The target is carbon monoxide dehydrogenase from Alphaproteobacteria, or possibly one domain of it: MEMQDRQIIAAPRLTVFEAILTPEMLKACIPGAEEVTGSPDEGFEAVVVQKVGPVKAKFKGAVTMEDVVPGSSLRLIGEGKGGAAGFAKGTAVITLADHPDGCELVYTVEAKIGGKIAQLGSRIIDGFAKKMADQFFERFKGELEGVAQS

The starting design was a 64-residue minibinder: DEFTKETVRTILRFMRTPDSPLMKRLLRYLEEKGTFTDDEVFEILFIFGMFLLNPDPEEEPVDQ

Backbone model:
């Protein structure tokens, strides 16, 4: 299932484009991220910690960027790797356009998973992917607009 | 909502035979708590998915 949504961000298109390329912004936007290192050319590594009640676990993931058209579009690829147990891969294609109120950002999200995690079923996986993307871009919008207003 | 209820039911089914002390502790907590907000279910699904991807994650101490 492919999921698409859009936002109007009160910031110039080039500002929006440059921000998404930084590890600092990725750290701010990925739920639970404690560390993001790397670069657009080499890819990023993310350290994410999740806590639910008495359980706290750390995992590492990768974020890579492909099909970059400066100022206009790019593909974000996020991966969680479980070795022999399975894999999870999320893809977001982002397009930017100038807008009278700032910048129009359109994102199209797709998730691919394998191994035991696939047994959760596509409905749950797609719902998770959509919520993850919505939280990411909501945080992204807030970071850009919050800085502009302070 | 309906997604939230379905998700919790599915996770609880998967955890009926937990293979690790960490997963057993998570299951016990979920059963004792009983009710969850949408944000809590998202966090539960996130951490549960990580356990399925990596059965032996690096554990962080819960106690300080």

The site had two main parts. Target strands and a loop presented Gln50, Val52, Pro54, Val55, Ala57 and Phe59, while target helices offered hydrophobic Ile117, Leu120, Ile124 and Phe128 beside charged Arg123 and Lys131. The binder's third helix touched both parts, with its first helix against the helical side and its second helix and tail against the strand side. All structures and binding outcomes here were computed, not measured. Each round changed binder residues in the parent, the best design up to that point.

In round 1, the binder with p.Thr7Ile + p.Phe46Tyr was predicted to bind about as well as the parent. Ile7 settled against target Ile124, which threonine had only grazed. Tyr46, in the third helix, hydrogen-bonded to the backbone of target Pro31 but lost target Phe128. Gains and losses may have cancelled, and the parent was kept.

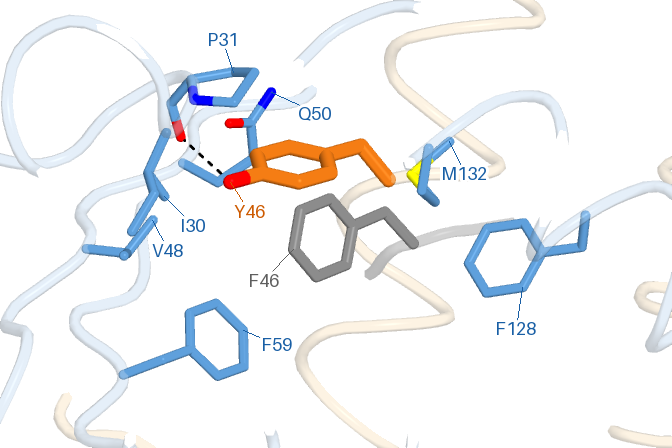
The p.Phe46Tyr change near target Pro31, Gln50 and Phe128, with the old side chain gray, the new one orange and target residues blue. Here and below, any dashes link polar atoms that lie close in one sampled model; the discussion ignores those that don't recur across predictions.

Round 2 tried p.Phe3Tyr + p.Glu43Asn, which matched the parent in the prediction. Near the binder's N terminus, Tyr3 added hydrogen bonds to the backbone of target Ile124 and Phe128, while Asn43 rested on target Val52. These extra contacts brought no clear advantage, and neither change was retained.

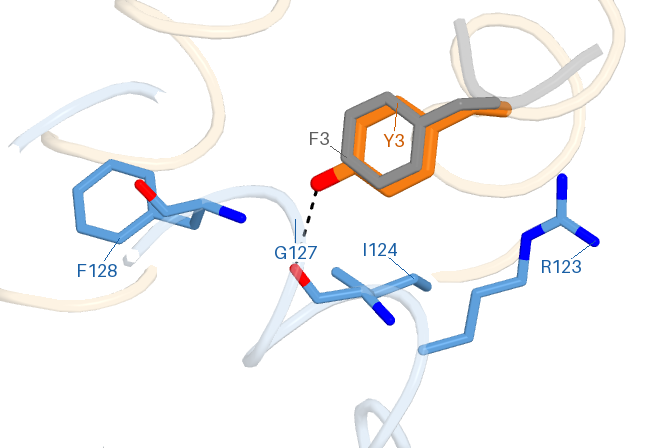
The p.Phe3Tyr change beside target Arg123, Ile124, Gly127 and Phe128.

Compared with the parent, the round 3 binder carrying p.Phe46His + p.Asn54Gln showed essentially no change in predicted affinity. His46 hydrogen-bonded to target Gln50 but gave up target Val48 and Phe128. Gln54, just past the third helix, reached target Phe59 and the backbone of target Lys60. The polar gains may only have repaid the lost hydrophobic packing.

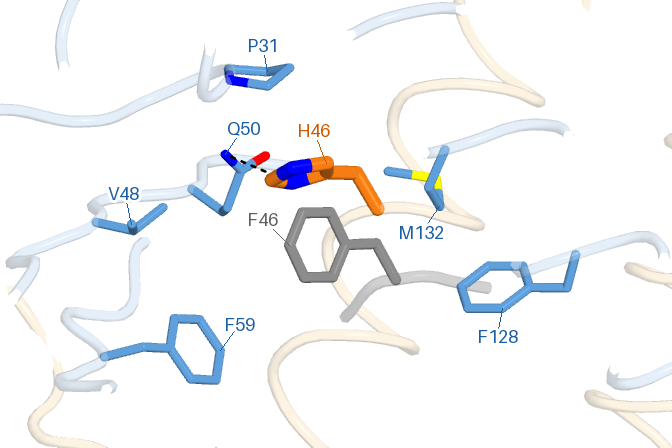
The p.Phe46His change among target Pro31, Val48, Gln50 and Met132.

According to the model, p.Leu22Ile + p.Phe42Tyr in round 4 probably did not alter affinity. Ile22, in the second helix, drew back from target Val55. Tyr42 kept target Phe128 and Lys131 but lost target Met132 and Gln135, suggesting that those contacts were dispensable.

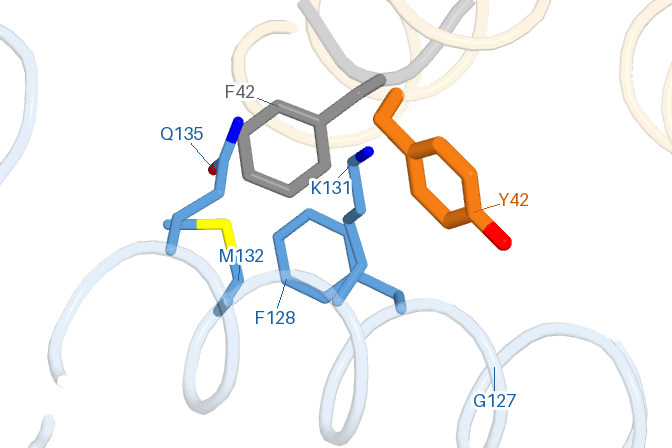
The p.Phe42Tyr change with target Phe128, Lys131, Met132 and Gln135.

When p.Tyr29Lys + p.Ile44Met was introduced in round 5, predicted binding weakened. In the parent, Tyr29 lay across target Val52, Gly53 and Pro54, and binder Ile44 also touched that valine. The variant could not be placed reliably, so its contacts are unknown. Two flexible side chains may have supported this loop less well, but neither can be blamed alone.

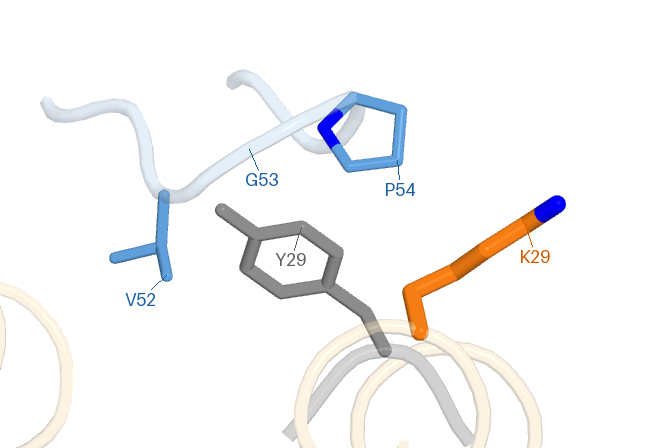
The p.Tyr29Lys change by target Val52, Gly53 and Pro54.

In round 6, the binder with p.Phe14Val + p.Gly49Ile was predicted to bind more strongly, and it became the parent. Val14, in the first helix, kept target Gln119 and added target Lys116. In the third helix, Gly49 had scarcely reached target Ile117, whereas isoleucine packed against it and target Phe128. Filling a hydrophobic gap and replacing a poor helix former are plausible reasons, although the two changes were not separated.

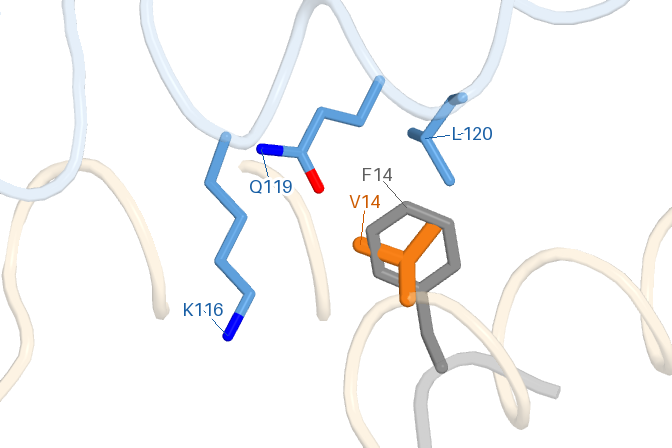
The p.Phe14Val change near target Lys116, Gln119 and Leu120.

Round 7 tried p.Phe42Glu + p.Val62Leu, which was computed to match the new parent. Glu42 kept only target Lys131 from the ring's former neighbors, and binder Asp39 lost its salt bridge to that lysine. In the tail, Leu62 packed more closely on target Lys51, Pro54 and Lys56. Either the ring mattered little or the tail compensated.

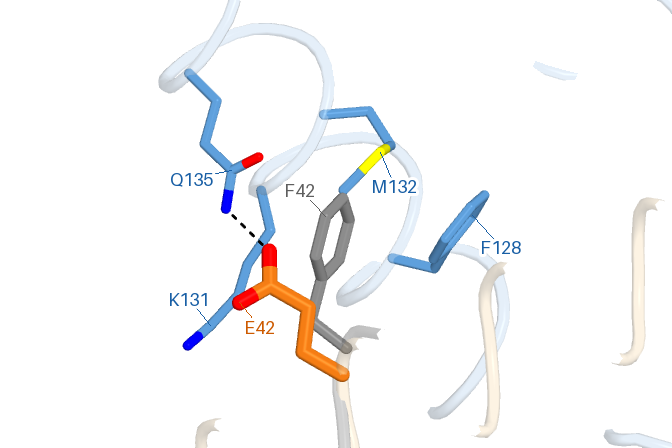
The p.Phe42Glu change facing target Phe128, Lys131, Met132 and Gln135.

Relative to the parent, the round 8 binder carrying p.Pro61Asp + p.Gln64Leu showed about the same modelled affinity. Pro61 had only brushed target Lys56, and Gln64 had no lasting partner. Neither replacement engaged the target, as would suit a loosely held tail end.

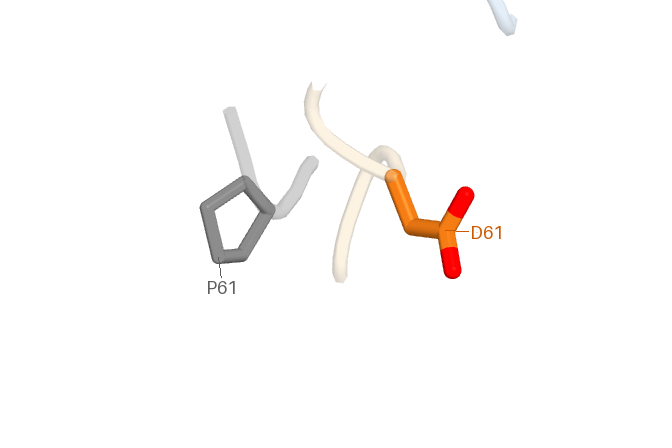
The p.Pro61Asp change, with no target residue close enough to draw.

By the model's estimate, p.Tyr29Gly + p.Phe51Asp in round 9 probably lowered affinity. Gly29 lost the tyrosine's hold on target Val52, Gly53 and Pro54. Phe51 had packed on target Val55 and Phe59, but aspartate only skimmed the latter. Removing either ring, or putting a charge beside a hydrophobic surface, could explain the loss.

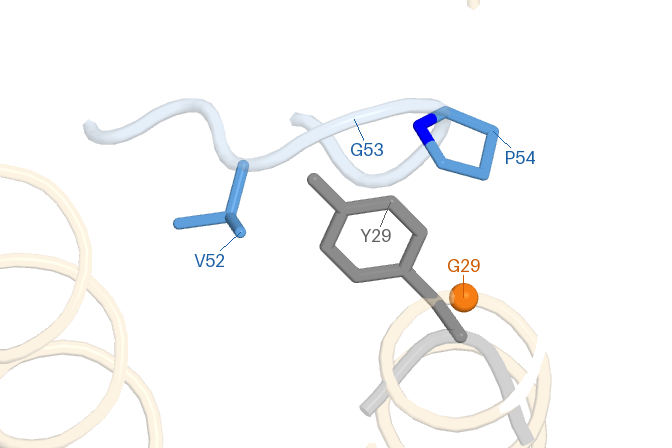
The p.Tyr29Gly change opposite target Val52, Gly53 and Pro54.

Introducing p.Met15Ile + p.Arg25Gly in round 10 left predicted binding essentially unchanged. Ile15 lost the methionine's contact with target Lys116, and Gly25 gave up most of the arginine's packing on target Pro54 and Val55. These contacts from the first two helices apparently contributed little.

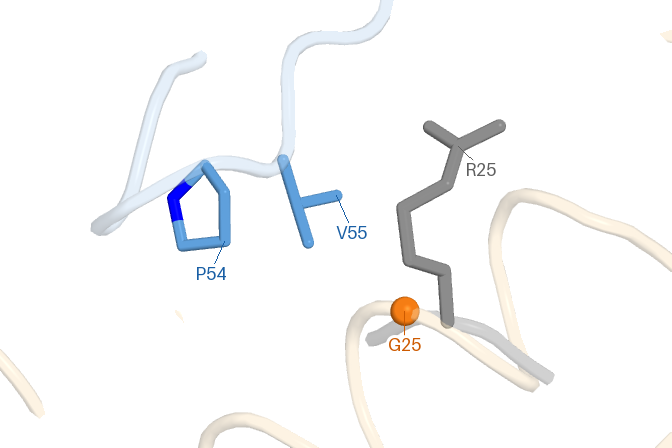
The p.Arg25Gly change next to target Pro54 and Val55.

In round 11, the binder with p.Asn54Val + p.Pro61Asp was comparable to the parent in predicted binding. Val54 lay against target Phe59 as asparagine had, and Asp61 again found no stable partner. Position 54 seemed not to require a polar side chain.

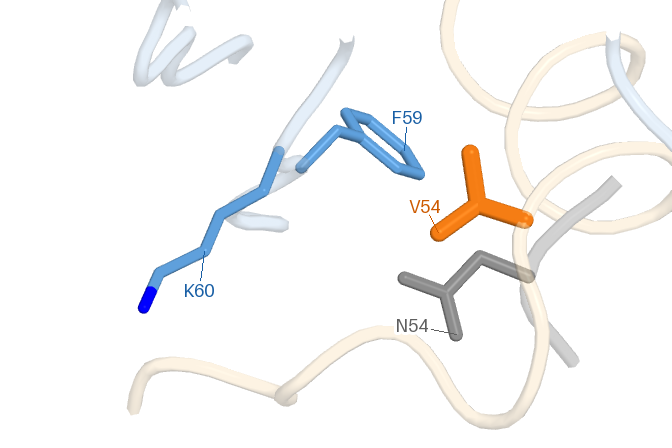
The p.Asn54Val change beside target Phe59 and Lys60.

Round 12 tried p.Thr7Asp + p.Ile47Phe, which far outperformed the parent in the prediction and replaced it. Asp7 kept target Ile124 and formed a salt bridge with target Arg123. In the third helix, Phe47 retained the isoleucine's contacts with target Gln50, Val52 and Phe59, extended to target Val55 and Ala57, and made a backbone hydrogen bond to the glutamine. Both charge pairing and a broad ring over the strands may have helped.

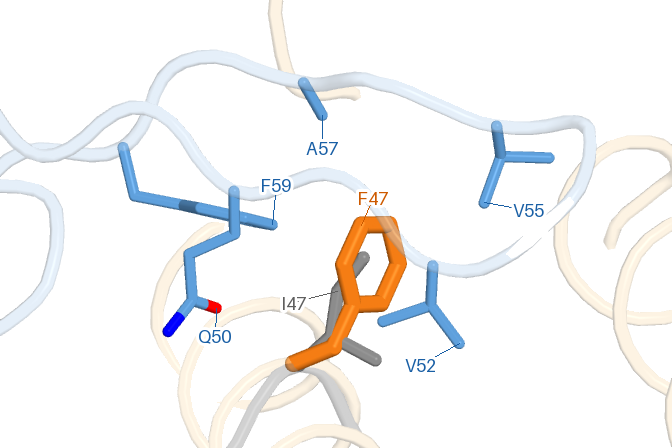
The p.Ile47Phe change among target Gln50, Val52, Val55, Ala57 and Phe59.

Against this parent, the round 13 binder carrying p.Phe47Ala + p.Pro61Thr showed a loss of predicted affinity. Ala47 touched only target Gln50, abandoning the ring's hydrophobic partners. Thr61 traded a glancing contact with target Lys56 for one with target Pro54, and binder Glu60 lost its salt bridge to target Lys58. Because position 61 had tolerated change before, the missing ring is the likelier cause.

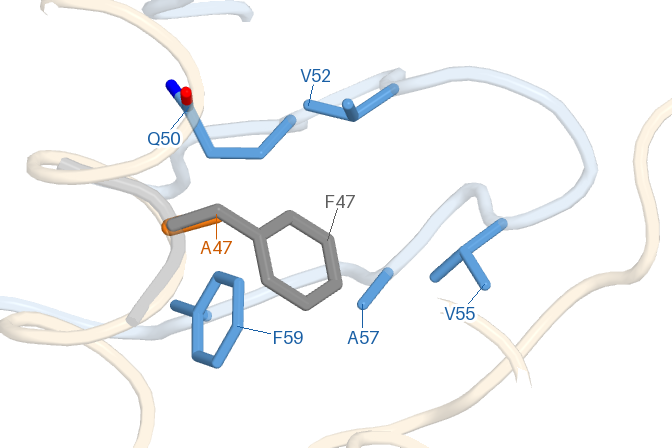
The p.Phe47Ala change with target Gln50, Val52, Val55, Ala57 and Phe59.

In the model, p.Tyr29Phe + p.Asp63Ile in round 14 probably left affinity as it was. Phe29 covered target Gly53 and Pro54 just as tyrosine had, suggesting that the hydroxyl was unnecessary. Ile63 lost only a faint contact with target Lys56.

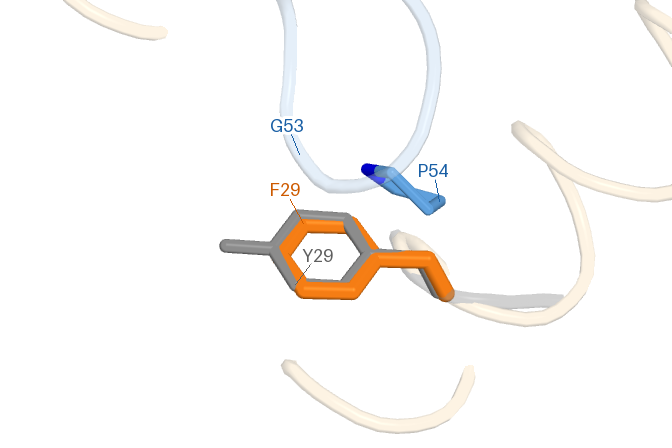
The p.Tyr29Phe change alongside target Gly53 and Pro54.

When p.Met50Val + p.Asn54Asp was introduced in round 15, predicted binding weakened greatly. Both positions still touched target Phe59, but Asp54 lost the hydrogen bond to the backbone of target Lys60. That alone seems insufficient, since an earlier parent had tolerated valine at 54. The new charge may have been costly to shield from water, or short, branched Val50 may have suited the helix poorly.

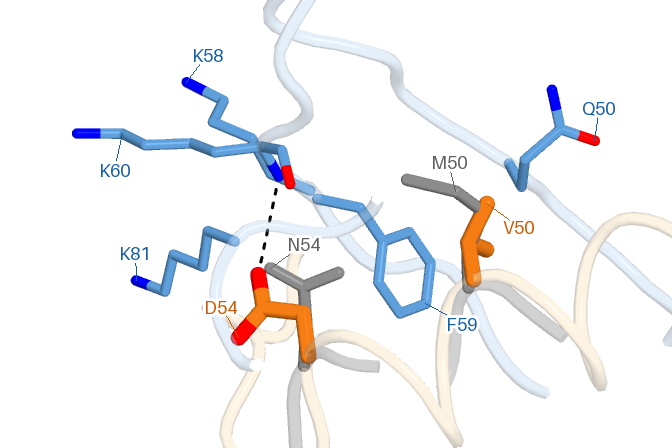
The p.Met50Val + p.Asn54Asp changes near target Gln50, Phe59, Lys60 and Lys81.

In round 16, the binder with p.Phe42Trp + p.Phe48Trp was predicted to bind far more weakly than the parent. Trp42 lost target Met132 and Gln135, while Trp48 kept target Leu120 and added target Ile117. Binder Glu2, Phe3 and Thr17 also lost contacts. Position 42 had accepted tyrosine and glutamate despite similar losses, so the bulk of one or both tryptophans may have disturbed neighboring packing.

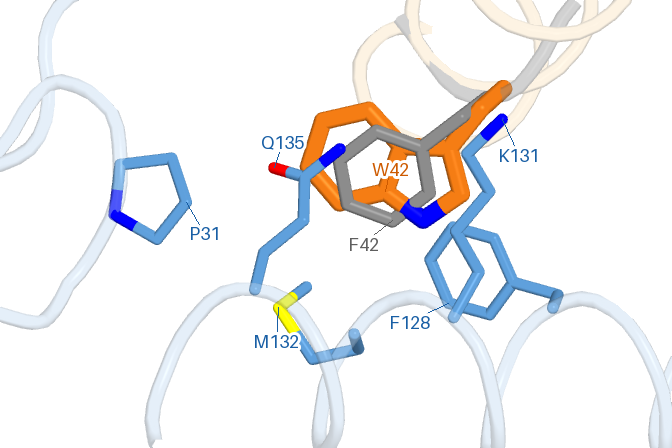
The p.Phe42Trp change by target Phe128, Lys131, Met132 and Gln135.

Round 17 tried p.Leu26Val + p.Pro61Asp, which came out level with the parent in the calculation. The smaller Val26 still reached target Val52 and Val55 from the second helix, and binder Leu30 joined it on the former. Position 61 stayed in marginal contact with target Lys56.

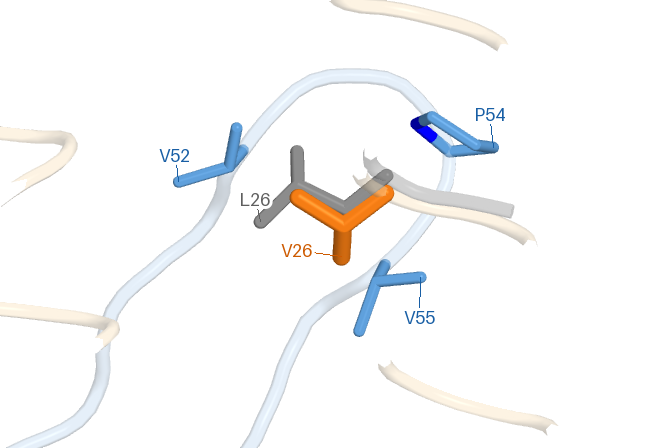
The p.Leu26Val change facing target Val52, Pro54 and Val55.

Compared with the parent, the round 18 binder carrying p.Glu2Pro + p.Pro18Val showed a gain in predicted affinity and was kept. Pro2 preserved the backbone hydrogen bond to target Arg123, and loop position 18 had no persistent target contact before or after. The contacts do not explain the gain, though altered backbone preferences might.

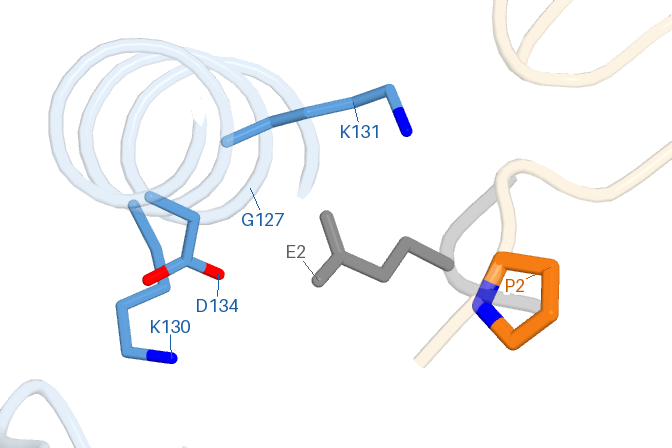
The p.Glu2Pro change near target Gly127, Lys130, Lys131 and Asp134.

The best design overall carried p.Glu2Pro + p.Thr7Asp + p.Phe14Val + p.Pro18Val + p.Ile47Phe + p.Gly49Ile, from rounds 6, 12 and 18. Its interface was modelled with confidence, and it ranked far above the start in predicted binding. Its sequence was: DPFTKEDVRTILRVMRTVDSPLMKRLLRYLEEKGTFTDDEVFEILFFFIMFLLNPDPEEEPVDQ

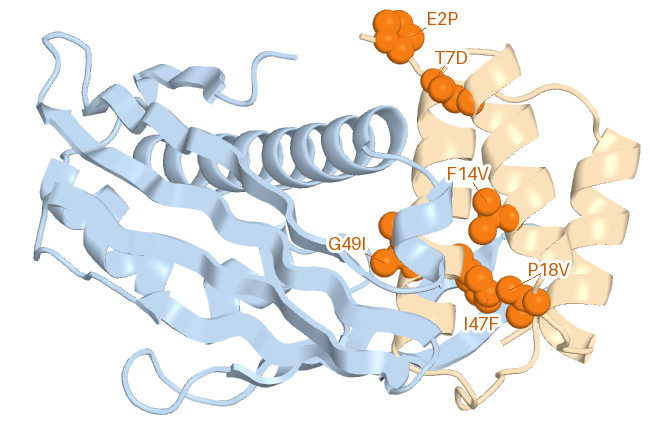
The whole final complex, with the target pale blue, the binder pale orange and side chains that differ from the start as orange spheres.

For this target, the predictions favor a hydrophobic third helix bridging both parts of the site. The best-supported choice is an aromatic ring at binder position 47, spread over target Val52, Val55, Ala57 and Phe59. Binder Ile49 against target Ile117 and Phe128, and acidic binder Asp7 beside target Arg123, also belonged to favored pairs, as did binder Val14, Pro2 and Val18, though none was tested alone. The predictions support keeping the binder's ring at 29, either tyrosine or phenylalanine, along with Met50, Phe51 and an uncharged residue at 54. Binder positions 15, 25 and 61 to 64 appear more forgiving.

With the caution that every change had a partner, the predictions disfavor stripping the rings from binder positions 29, 47 or 51, placing aspartate at 51 or 54 near target Phe59, and putting tryptophan at both 42 and 48.